# Binder variants against cytidine deaminase

The target is a bacterial cytidine deaminase: MATKSVGEQRRAREEIEEALVEAAMRARENAYAPYSEFRVGAALRCEDGTIFGGCNVENASYGLCLCGERSALAAAVSAGYTRFTHCAVLTETSPPSPPCGICLQALVEFADDLPILLANTQGERIRVRLKDLLPFRFNRAHLLDKRKR

The starting binder is: GNYRYKAASAIVKDKNGIEYSVIVLLEYPVNSNKLIGIFFVWPTKVGDKWIIKKKWEEAPPEVQEAIKKLIEELKAQ

Predicted complex (target, then binder):
């Protein structure tokens, strides 16, 4: 593997993050949020560098609402991608909003841990990790063991 | 709203020596390779903060050329 300096590694991460923020911003423009007026865009980066975006889709029946993160996840899985390296979530709040518990649980199905960039429309950025946001969870190994029995 | 993106980046200096990180996204439908959108940003760093720049018409010629090259590189994949 090439030996990149600390400065080059930081720049590469920042470039990945800016691509994800742009994809999440593009997705957020299509959000369907007539009830809350709270629009969320999200982006997931796969191991090969492919990025999937998604936006929230509300329903008058609250239990049917789909968050932007789950929307992006569904798009990726539907296209055959199940291995992710980075996630970004874009909202308009200050500070930037984290994923809700349902979205965090959906993400842990596909990754033990995942860097998540929380961003807003005002340029603020907060780096978090999936496992720090949901330290206790029902994990995939328990489900797969039961299925194999 | 669901799309698939390919992204590439390059470091570019303008004639005044200002350095930009040029990032391009090609946008596709989730289940197709038909290109439906092209997006780019070309931020520059001031101190420890990135200043986001997006408008084509404001881009230096060196940045515009890098955007074109990155698009062709992504299409060739």
């Amino acid at each position: 593997m090439a030996t990149k300096s600390v400065g080059e590694q930081r720049r590469a991460r920042e470039e990945i993050e800016e691509a994800l923020v742009e994809a999440a911003m593009r997705a957020r423009e299509n959000a369907y949020a007539p009830y809350s007026e709270f629009r969320v865009g999200a982006a997931l980066r796969c191991e090969d560098g492919t990025i999937f975006g998604g936006c929230n889709v509300e329903n008058a029946s609250y239990g049917l609402c789909l968050c932007g993160e789950r929307s992006a996840l569904a798009a990726a899985v539907s296209a055959g991608y199940t291995r992710f390296t980075h996630c970004a979530v874009l909202t308009e709040t200050s500070p930037p909003s984290p994923p809700c518990g349902i979205c965090l649980q959906a993400l842990v199905e596909f990754a033990d841990d995942l860097p998540i960039l929380l961003a807003n429309t005002q340029g603020e950025r907060i780096r978090v990790r999936l496992k720090d946001l949901l330290p206790f969870r029902f994990n995939r190994a328990h489900l797969l063991d039961k299925r194999k029995r | 709203g669901n799309y698939r993106y390919k992204a590439a980046s390059a470091i570019v200096k303008d004639k005044n020596g200002i350095e930009y990180s040029v990032i391009v996204l090609l946008e596709y439908p989730v289940n197709s390779n038909k290109l439906i959108g092209i997006f780019f940003v070309w931020p520059t760093k001031v101190g420890d903060k990135w200043i986001i720049k997006k408008k084509w018409e404001e881009a230096p010629p060196e940045v515009q050329e890098a955007i074109k090259k990155l698009i062709e590189e992504l299409k060739a994949q």

Every structure and every effect on binding described here comes from computation, not experiment.

## Step 1

Q: Could changing Asn2 to Asp, Arg4 to Gly and Glu27 to Asn cost the binder some of its grip?

A: Yes, the predicted grip loosens, and the starting design remains the baseline. There, binder Asn2 hydrogen-bonds to target Gly53 and Ser71, Arg4 rests against target Thr50 and Phe52, and Glu27 grazes target Arg26. Glycine probably gives up that packing, but the variant cannot be placed reliably.

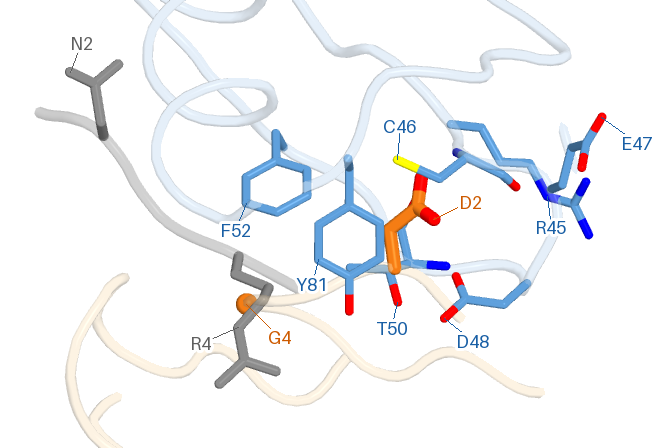
Asn2 to Asp and Arg4 to Gly are overlaid on the earlier pose, with old side chains gray, new ones orange and target residues, including Thr50 and Phe52, blue. Here and below, any dashes link polar atoms that lie close in one sampled model; the text follows the consensus of the predictions, so the two can differ.

## Step 2

Q: How should a binder with Asn2 to Asp and Ser9 to Asp rank against the baseline?

A: Below it in predicted binding. Binder Ser9 hydrogen-bonds to target Glu15, which an aspartate might repel. Asp2 also lacks the amide that can donate a hydrogen bond to the target backbone. With no trustworthy pose, both explanations are inferences.

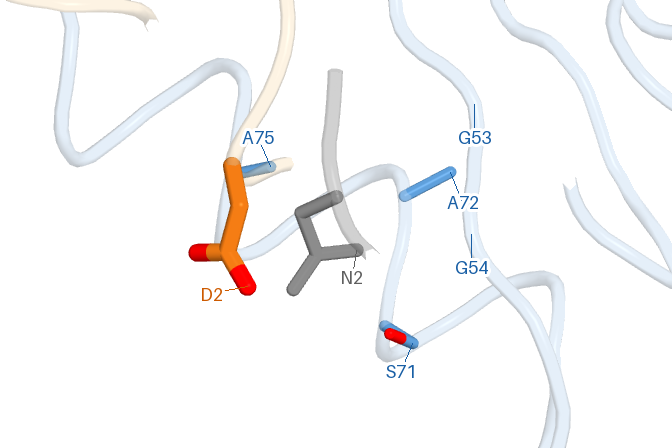
Asn2 to Asp is overlaid on the earlier pose near target Gly53, Ser71 and Ala75.

## Step 3

Q: Is a binder with Lys45 to Arg and Trp50 to Leu a downgrade?

A: No, it is a large predicted upgrade and becomes the baseline. Binder Lys45 hardly reaches target Glu14, whereas Arg45 forms a salt bridge with it and lies against target Arg10 despite their like charges. Binder Trp50 leans on target Glu14, while Leu50 meets target Glu18. The smaller leucine may make room for arginine, though neither substitution is tested alone.

Elsewhere, binder Glu19 and Leu25 gain contacts with target Arg11 and Ala19, respectively, and binder Ile23 loses target Glu18.

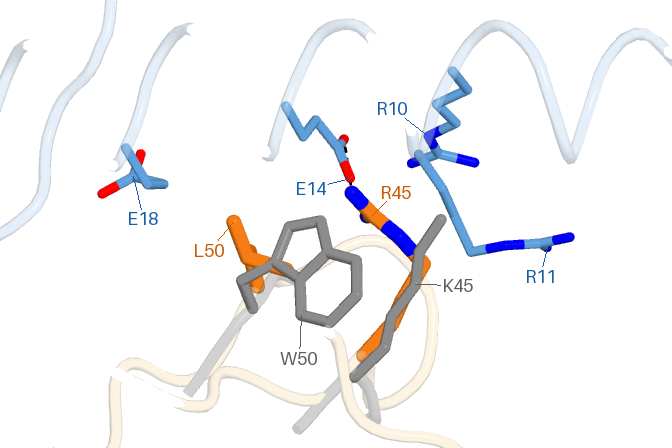
Trp50 to Leu and Lys45 to Arg appear with target Arg10, Glu14 and Glu18.

## Step 4

Q: Is the effect of Tyr3 to Arg, Glu27 to Asn and Val30 to Ala on the binder's affinity positive, negative or null?

A: Strongly negative, by prediction. In the baseline, binder Tyr3 pairs its backbone with target Gly53, Glu27 now forms a salt bridge with target Arg26, and Val30 nestles against target Phe52 and Ala75. Losing the charge and shrinking the valine could both hurt, but the variant's placement is uncertain.

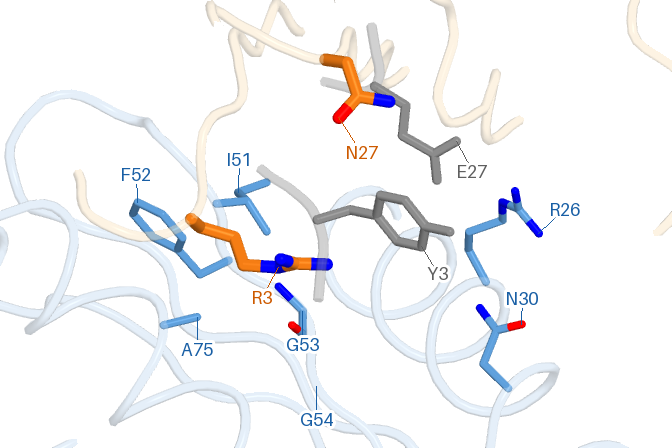
Tyr3 to Arg and Glu27 to Asn are overlaid on the earlier pose near target Arg26 and Gly53.

## Step 5

Q: Do Ile23 to Met and Glu27 to Tyr make the binder stick better?

A: No, predicted binding is far worse. Both sit on the binder's second strand, where Ile23 touches target Glu15 and Ala19. Flexible methionine may fit that helix less well, and tyrosine cannot keep the salt bridge to target Arg26. No dependable structure separates these possibilities.

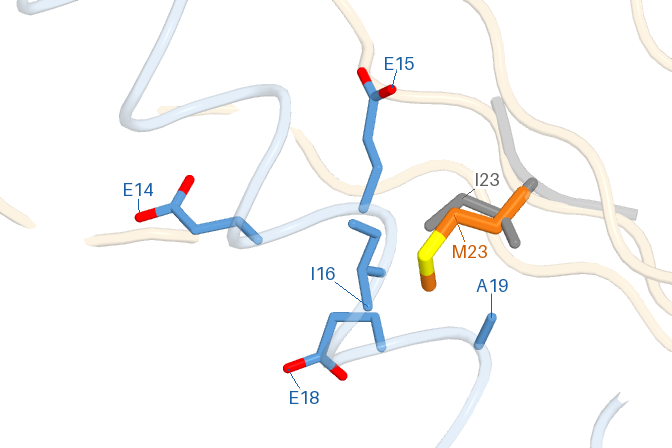
Ile23 to Met is overlaid on the earlier pose near target Glu15, Glu18 and Ala19.

## Step 6

Q: What do Asn2 to Trp and Tyr5 to Leu in the binder do to the interaction?

A: They loosen the modelled interaction greatly. Binder Trp2 lies against target Ala74 and Ala75 but drops asparagine's hydrogen bonds to target Gly53 and Ser71. Binder Leu5 keeps tyrosine's contacts with target Ala23 and Ile51, including the backbone pairing, while binder Leu25 loses touch with that alanine.

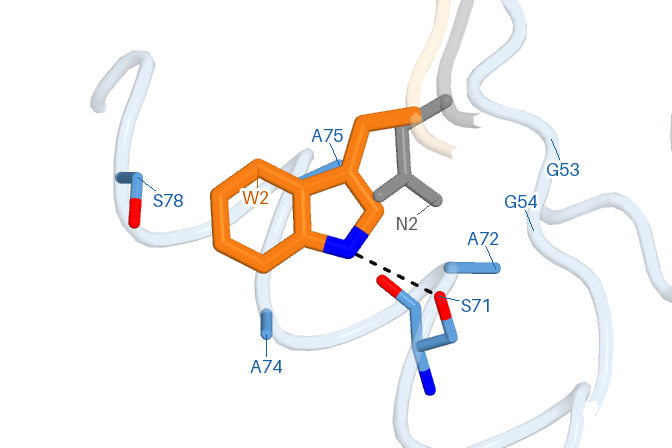
Asn2 to Trp appears with target Gly53, Ser71, Ala74 and Ala75.

## Step 7

Q: Could Asn2 to Trp alone cost the binder some grip?

A: Yes, the predicted grip loosens. Here tryptophan hydrogen-bonds to target Ser71 and touches target Ala74 and Ala75, but the bond to the target's Gly53 backbone is still missing. Added bulk apparently cannot replace it. The milder loss than in step 6 suggests that Tyr5 to Leu does additional harm there.

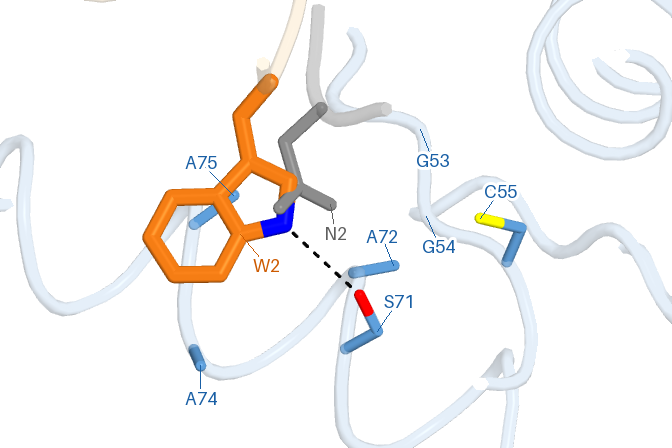
Asn2 to Trp appears with target Gly53, Cys55, Ser71 and Ala75.

## Step 8

Q: Where should a binder with Ser21 to Lys and Glu27 to Arg rank?

A: Far below the baseline in predicted binding, and without a reliable pose. Binder Ser21, on the second strand, hydrogen-bonds to target Glu15. Lysine offers a complementary charge but may be too long, while binder Arg27 would face another positive charge in target Arg26.

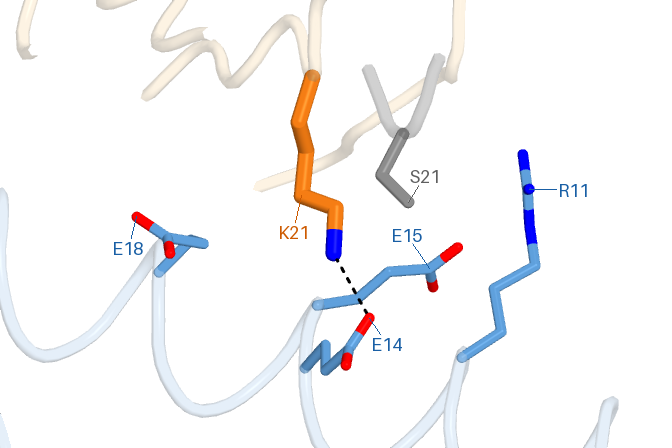
Ser21 to Lys appears with target Arg11, Glu14, Glu15 and Glu18.

## Step 9

Q: Should we consider a binder with Leu25 to Phe, Glu27 to Gln and Arg45 to Ile a downgrade?

A: Yes, a large predicted downgrade. In the baseline, binder Leu25 fits against target Ala19, Glu22 and Ala23, and binder Glu27 and Arg45 make salt bridges. The variant sits differently: its Phe25 meets target Ile126 and Val128, its Gln27 brushes target Ser94, and its Ile45 meets target Pro135 and Phe138. Added bulk and lost charges may together disfavor the original site.

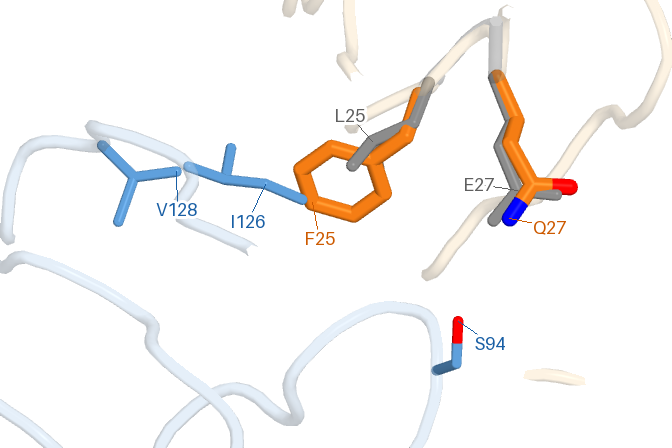
Leu25 to Phe and Glu27 to Gln appear near target Ser94, Ile126 and Val128, with the old binder overlaid on the new pose.

## Step 10

Q: Is Glu27 to Trp positive, negative or null for the binder's affinity?

A: The computed effect is strongly negative. This substitution isolates binder position 27, replacing the charged partner of target Arg26 with a large neutral ring. No convincing pose emerges, so the cause could be the lost salt bridge, the bulk or both.

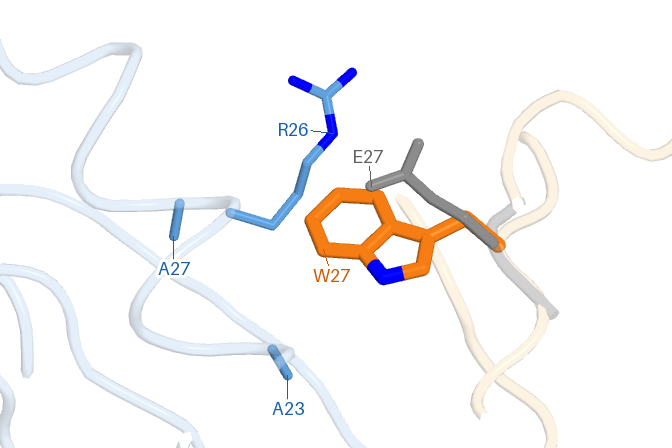
Glu27 to Trp is overlaid on the earlier pose near target Ala23, Arg26 and Ala27.

## Step 11

Q: In your view, do Tyr3 to Phe, Arg45 to Met and Lys54 to Arg help the binder stick?

A: No, binding is predicted to be much worse. Binder Phe3 retains the backbone bond to target Gly53, and Arg54 retains the salt bridge to target Glu22. Met45, however, has no lasting contact, making the lost bridge to target Glu14 the likeliest cause, though it is not isolated. New contacts from binder Ser21 to target Arg11 and binder Ile23 to target Glu18 do not compensate.

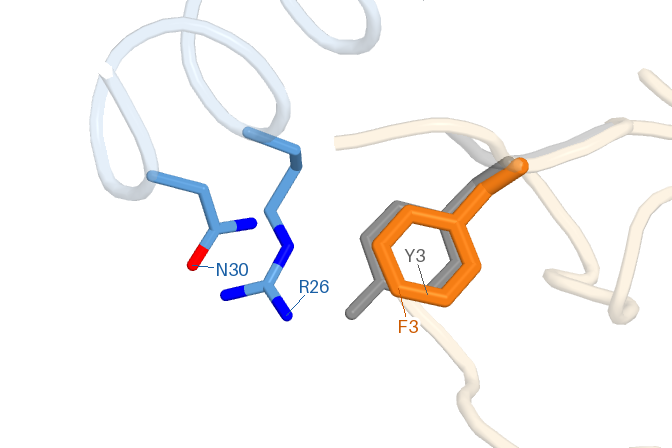
Tyr3 to Phe appears with target Arg26 and Asn30.

## Step 12

Q: What happens to the interaction with Glu27 to Val and Phe39 to Val in the binder?

A: It loosens sharply in the prediction. Both original residues engage target Arg26, glutamate through charge and phenylalanine through packing from the third strand. Short, neutral valines probably serve neither role, although their contacts cannot be assigned.

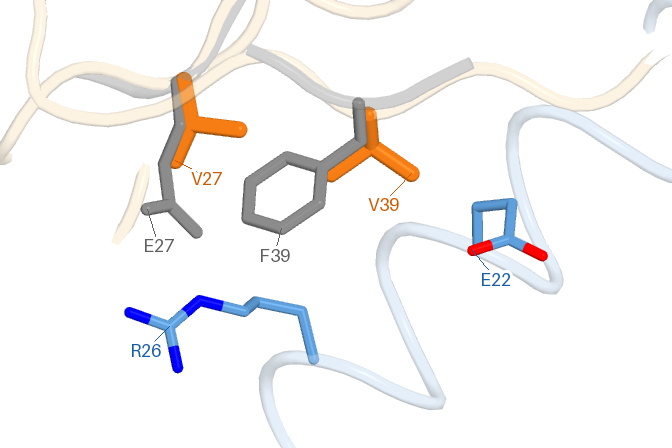
Phe39 to Val and Glu27 to Val are overlaid on the earlier pose near target Glu22 and Arg26.

## Step 13

Q: Could Arg4 to Glu, Ile11 to Val and Glu27 to Gly weaken the binder's grip?

A: Yes, the predicted grip is far weaker. In the baseline, binder Arg4 lies across target Thr50 and Phe52, Ile11 touches target Arg11, and Glu27 pairs with target Arg26. Shortening all three may remove support across the site, but the variant's pose is unresolved.

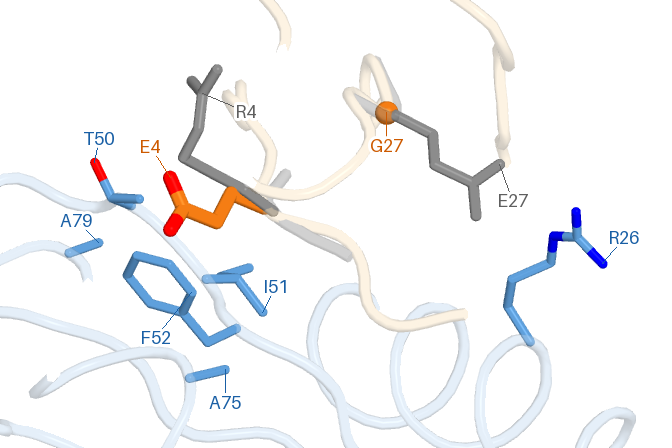
Arg4 to Glu and Glu27 to Gly are overlaid on the earlier pose near target Arg26, Thr50 and Phe52.

## Step 14

Q: How does a binder with Ser9 to Met, Ile23 to His and Glu27 to Asp rank?

A: Far below the baseline in computed binding. Methionine forfeits serine's hydrogen bond to target Glu15, and histidine brings a polar ring toward target Ala19. Aspartate keeps the charge but may fall short of target Arg26. Without a credible pose, these remain conjectures.

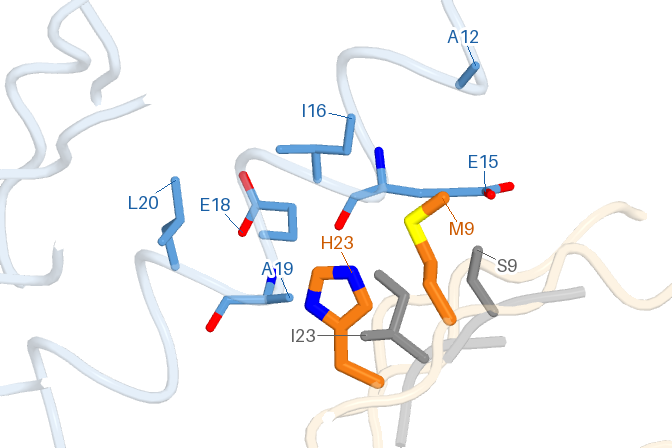
Ile23 to His and Ser9 to Met are overlaid on the earlier pose near target Glu15 and Ala19.

## Step 15

Q: Would Ala10 to Val, Ile11 to Arg and Ile52 to Leu downgrade the binder?

A: No, this is a predicted upgrade, and all three enter the baseline. Binder Arg11, on the first strand, still touches the target's own Arg11 despite their like charges, and adds a salt bridge to target Glu15. That bridge plausibly explains the gain, since other contacts fade. Binder Val10 has no persistent partner, Leu52 only skims target Glu18 and Arg125, and binder Glu19 stops resting against target Arg11.

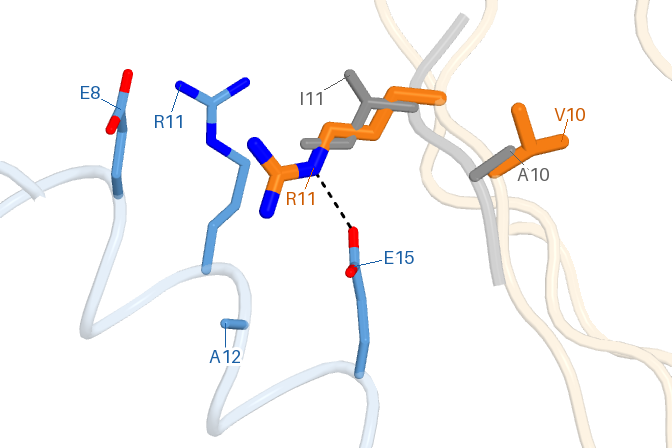
Ile11 to Arg and Ala10 to Val appear with target Glu8, Arg11, Ala12 and Glu15.

## Step 16

Q: Is the effect of Tyr5 to Leu, Leu25 to Tyr and Leu52 to Arg on the binder's affinity positive, negative or null?

A: Strongly negative, as modelled. Binder Tyr5 and Leu25 both meet target Ala23, so shrinking one and enlarging the other may spoil a shared fit. Binder Arg52 could also repel target Arg125. The variant's placement is too doubtful to check either idea.

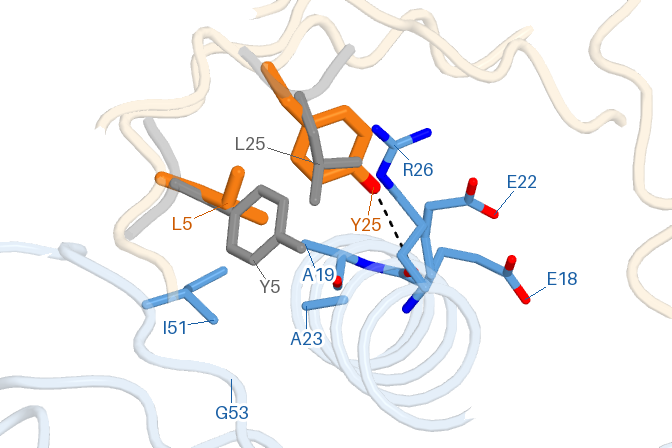
Tyr5 to Leu and Leu25 to Tyr appear with target Ala19, Glu22, Ala23 and Ile51.

## Step 17

Q: Does the binder stick better with Glu27 to Lys and Arg45 to Lys?

A: No, expected binding is far worse, and no pose is well supported. Binder Lys27 reverses the charge facing target Arg26. Lys45 stays positive, but lysine here scarcely reaches target Glu14 in the starting design, so both salt bridges may be lost.

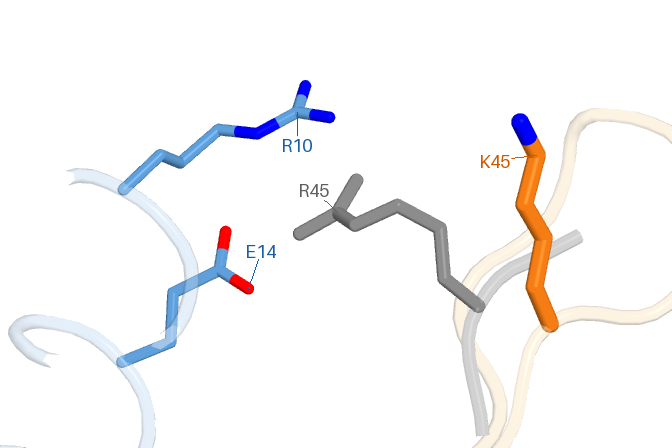
Arg45 to Lys is overlaid on the earlier pose near target Arg10 and Glu14.

## Step 18

Q: What does Leu52 to Ile in the binder do to the interaction?

A: It tightens the predicted interaction and joins the baseline. Restoring isoleucine in this loop turns a glancing contact with target Glu18 into packing, perhaps because it branches closer to the backbone. The gain in step 15 therefore seems to come despite Leu52.

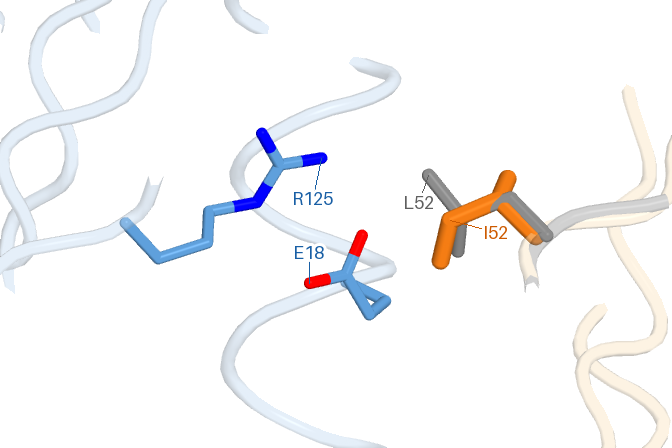
Leu52 to Ile appears with target Glu18 and Arg125.

## Step 19

Q: Could Ile52 to Lys cost the binder some grip?

A: Yes, the predicted grip loosens, so Ile52 stays. Lysine makes no salt bridge with target Glu18. It loses the packing there and sits near target Arg125, which probably repels it. Binder Ile23 picks up contact with target Glu18, apparently too little to compensate.

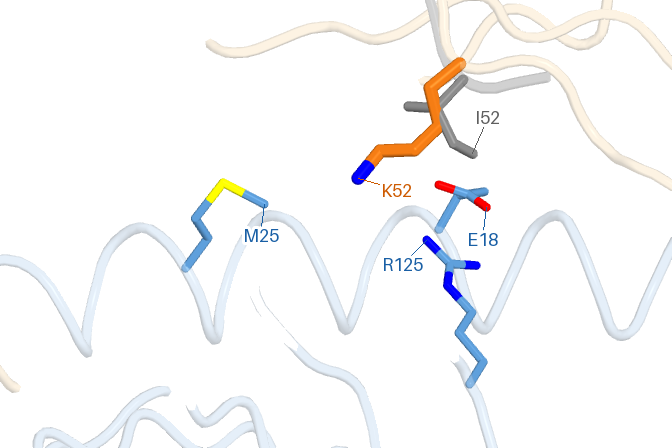
Ile52 to Lys appears with target Glu18, Met25 and Arg125.

## What this target wants

The best design comes from step 18 and is predicted to bind far better than the start. It carries Ala10 to Val, Ile11 to Arg, Lys45 to Arg and Trp50 to Leu.

Its sequence is: GNYRYKAASVRVKDKNGIEYSVIVLLEYPVNSNKLIGIFFVWPTRVGDKLIIKKKWEEAPPEVQEAIKKLIEELKAQ

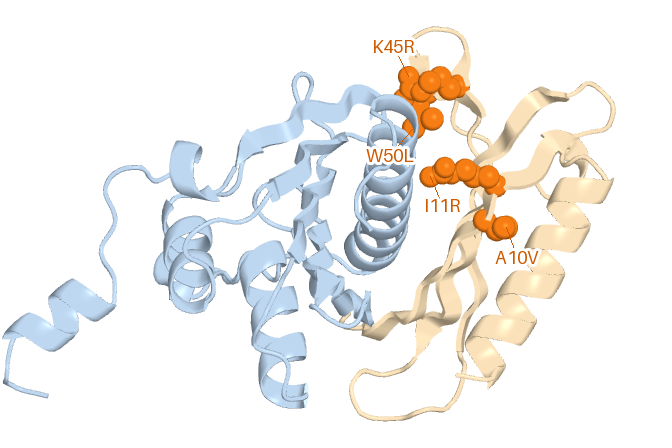
The whole complex shows the target in pale blue and the binder in pale orange, with side chains that differ from the start as orange spheres.

The predictions favor complementary charges along the target's helical face. Binder Arg45, Arg11 and Lys54 pair with target Glu14, Glu15 and Glu22, respectively, while binder Glu19 and Glu27 pair with target Arg11 and Arg26. Every variant replacing Glu27 fares worse, although only tryptophan is tested alone.

Between these charges, the predictions favor small hydrogen-bonding serines at binder positions 9 and 21, aliphatic side chains at 23, 25, 50 and 52, and an aromatic ring at 39. Toward the target's strands, they favor binder Asn2 for its hydrogen bonds, backbone pairing through Tyr3 and Tyr5, and packing from Arg4, Tyr5 and Val30. Most of these preferences rest on combined substitutions.

The clearest things to avoid, each predicted to weaken binding alone, are tryptophan at binder position 2 or 27 and leucine or lysine in place of Ile52.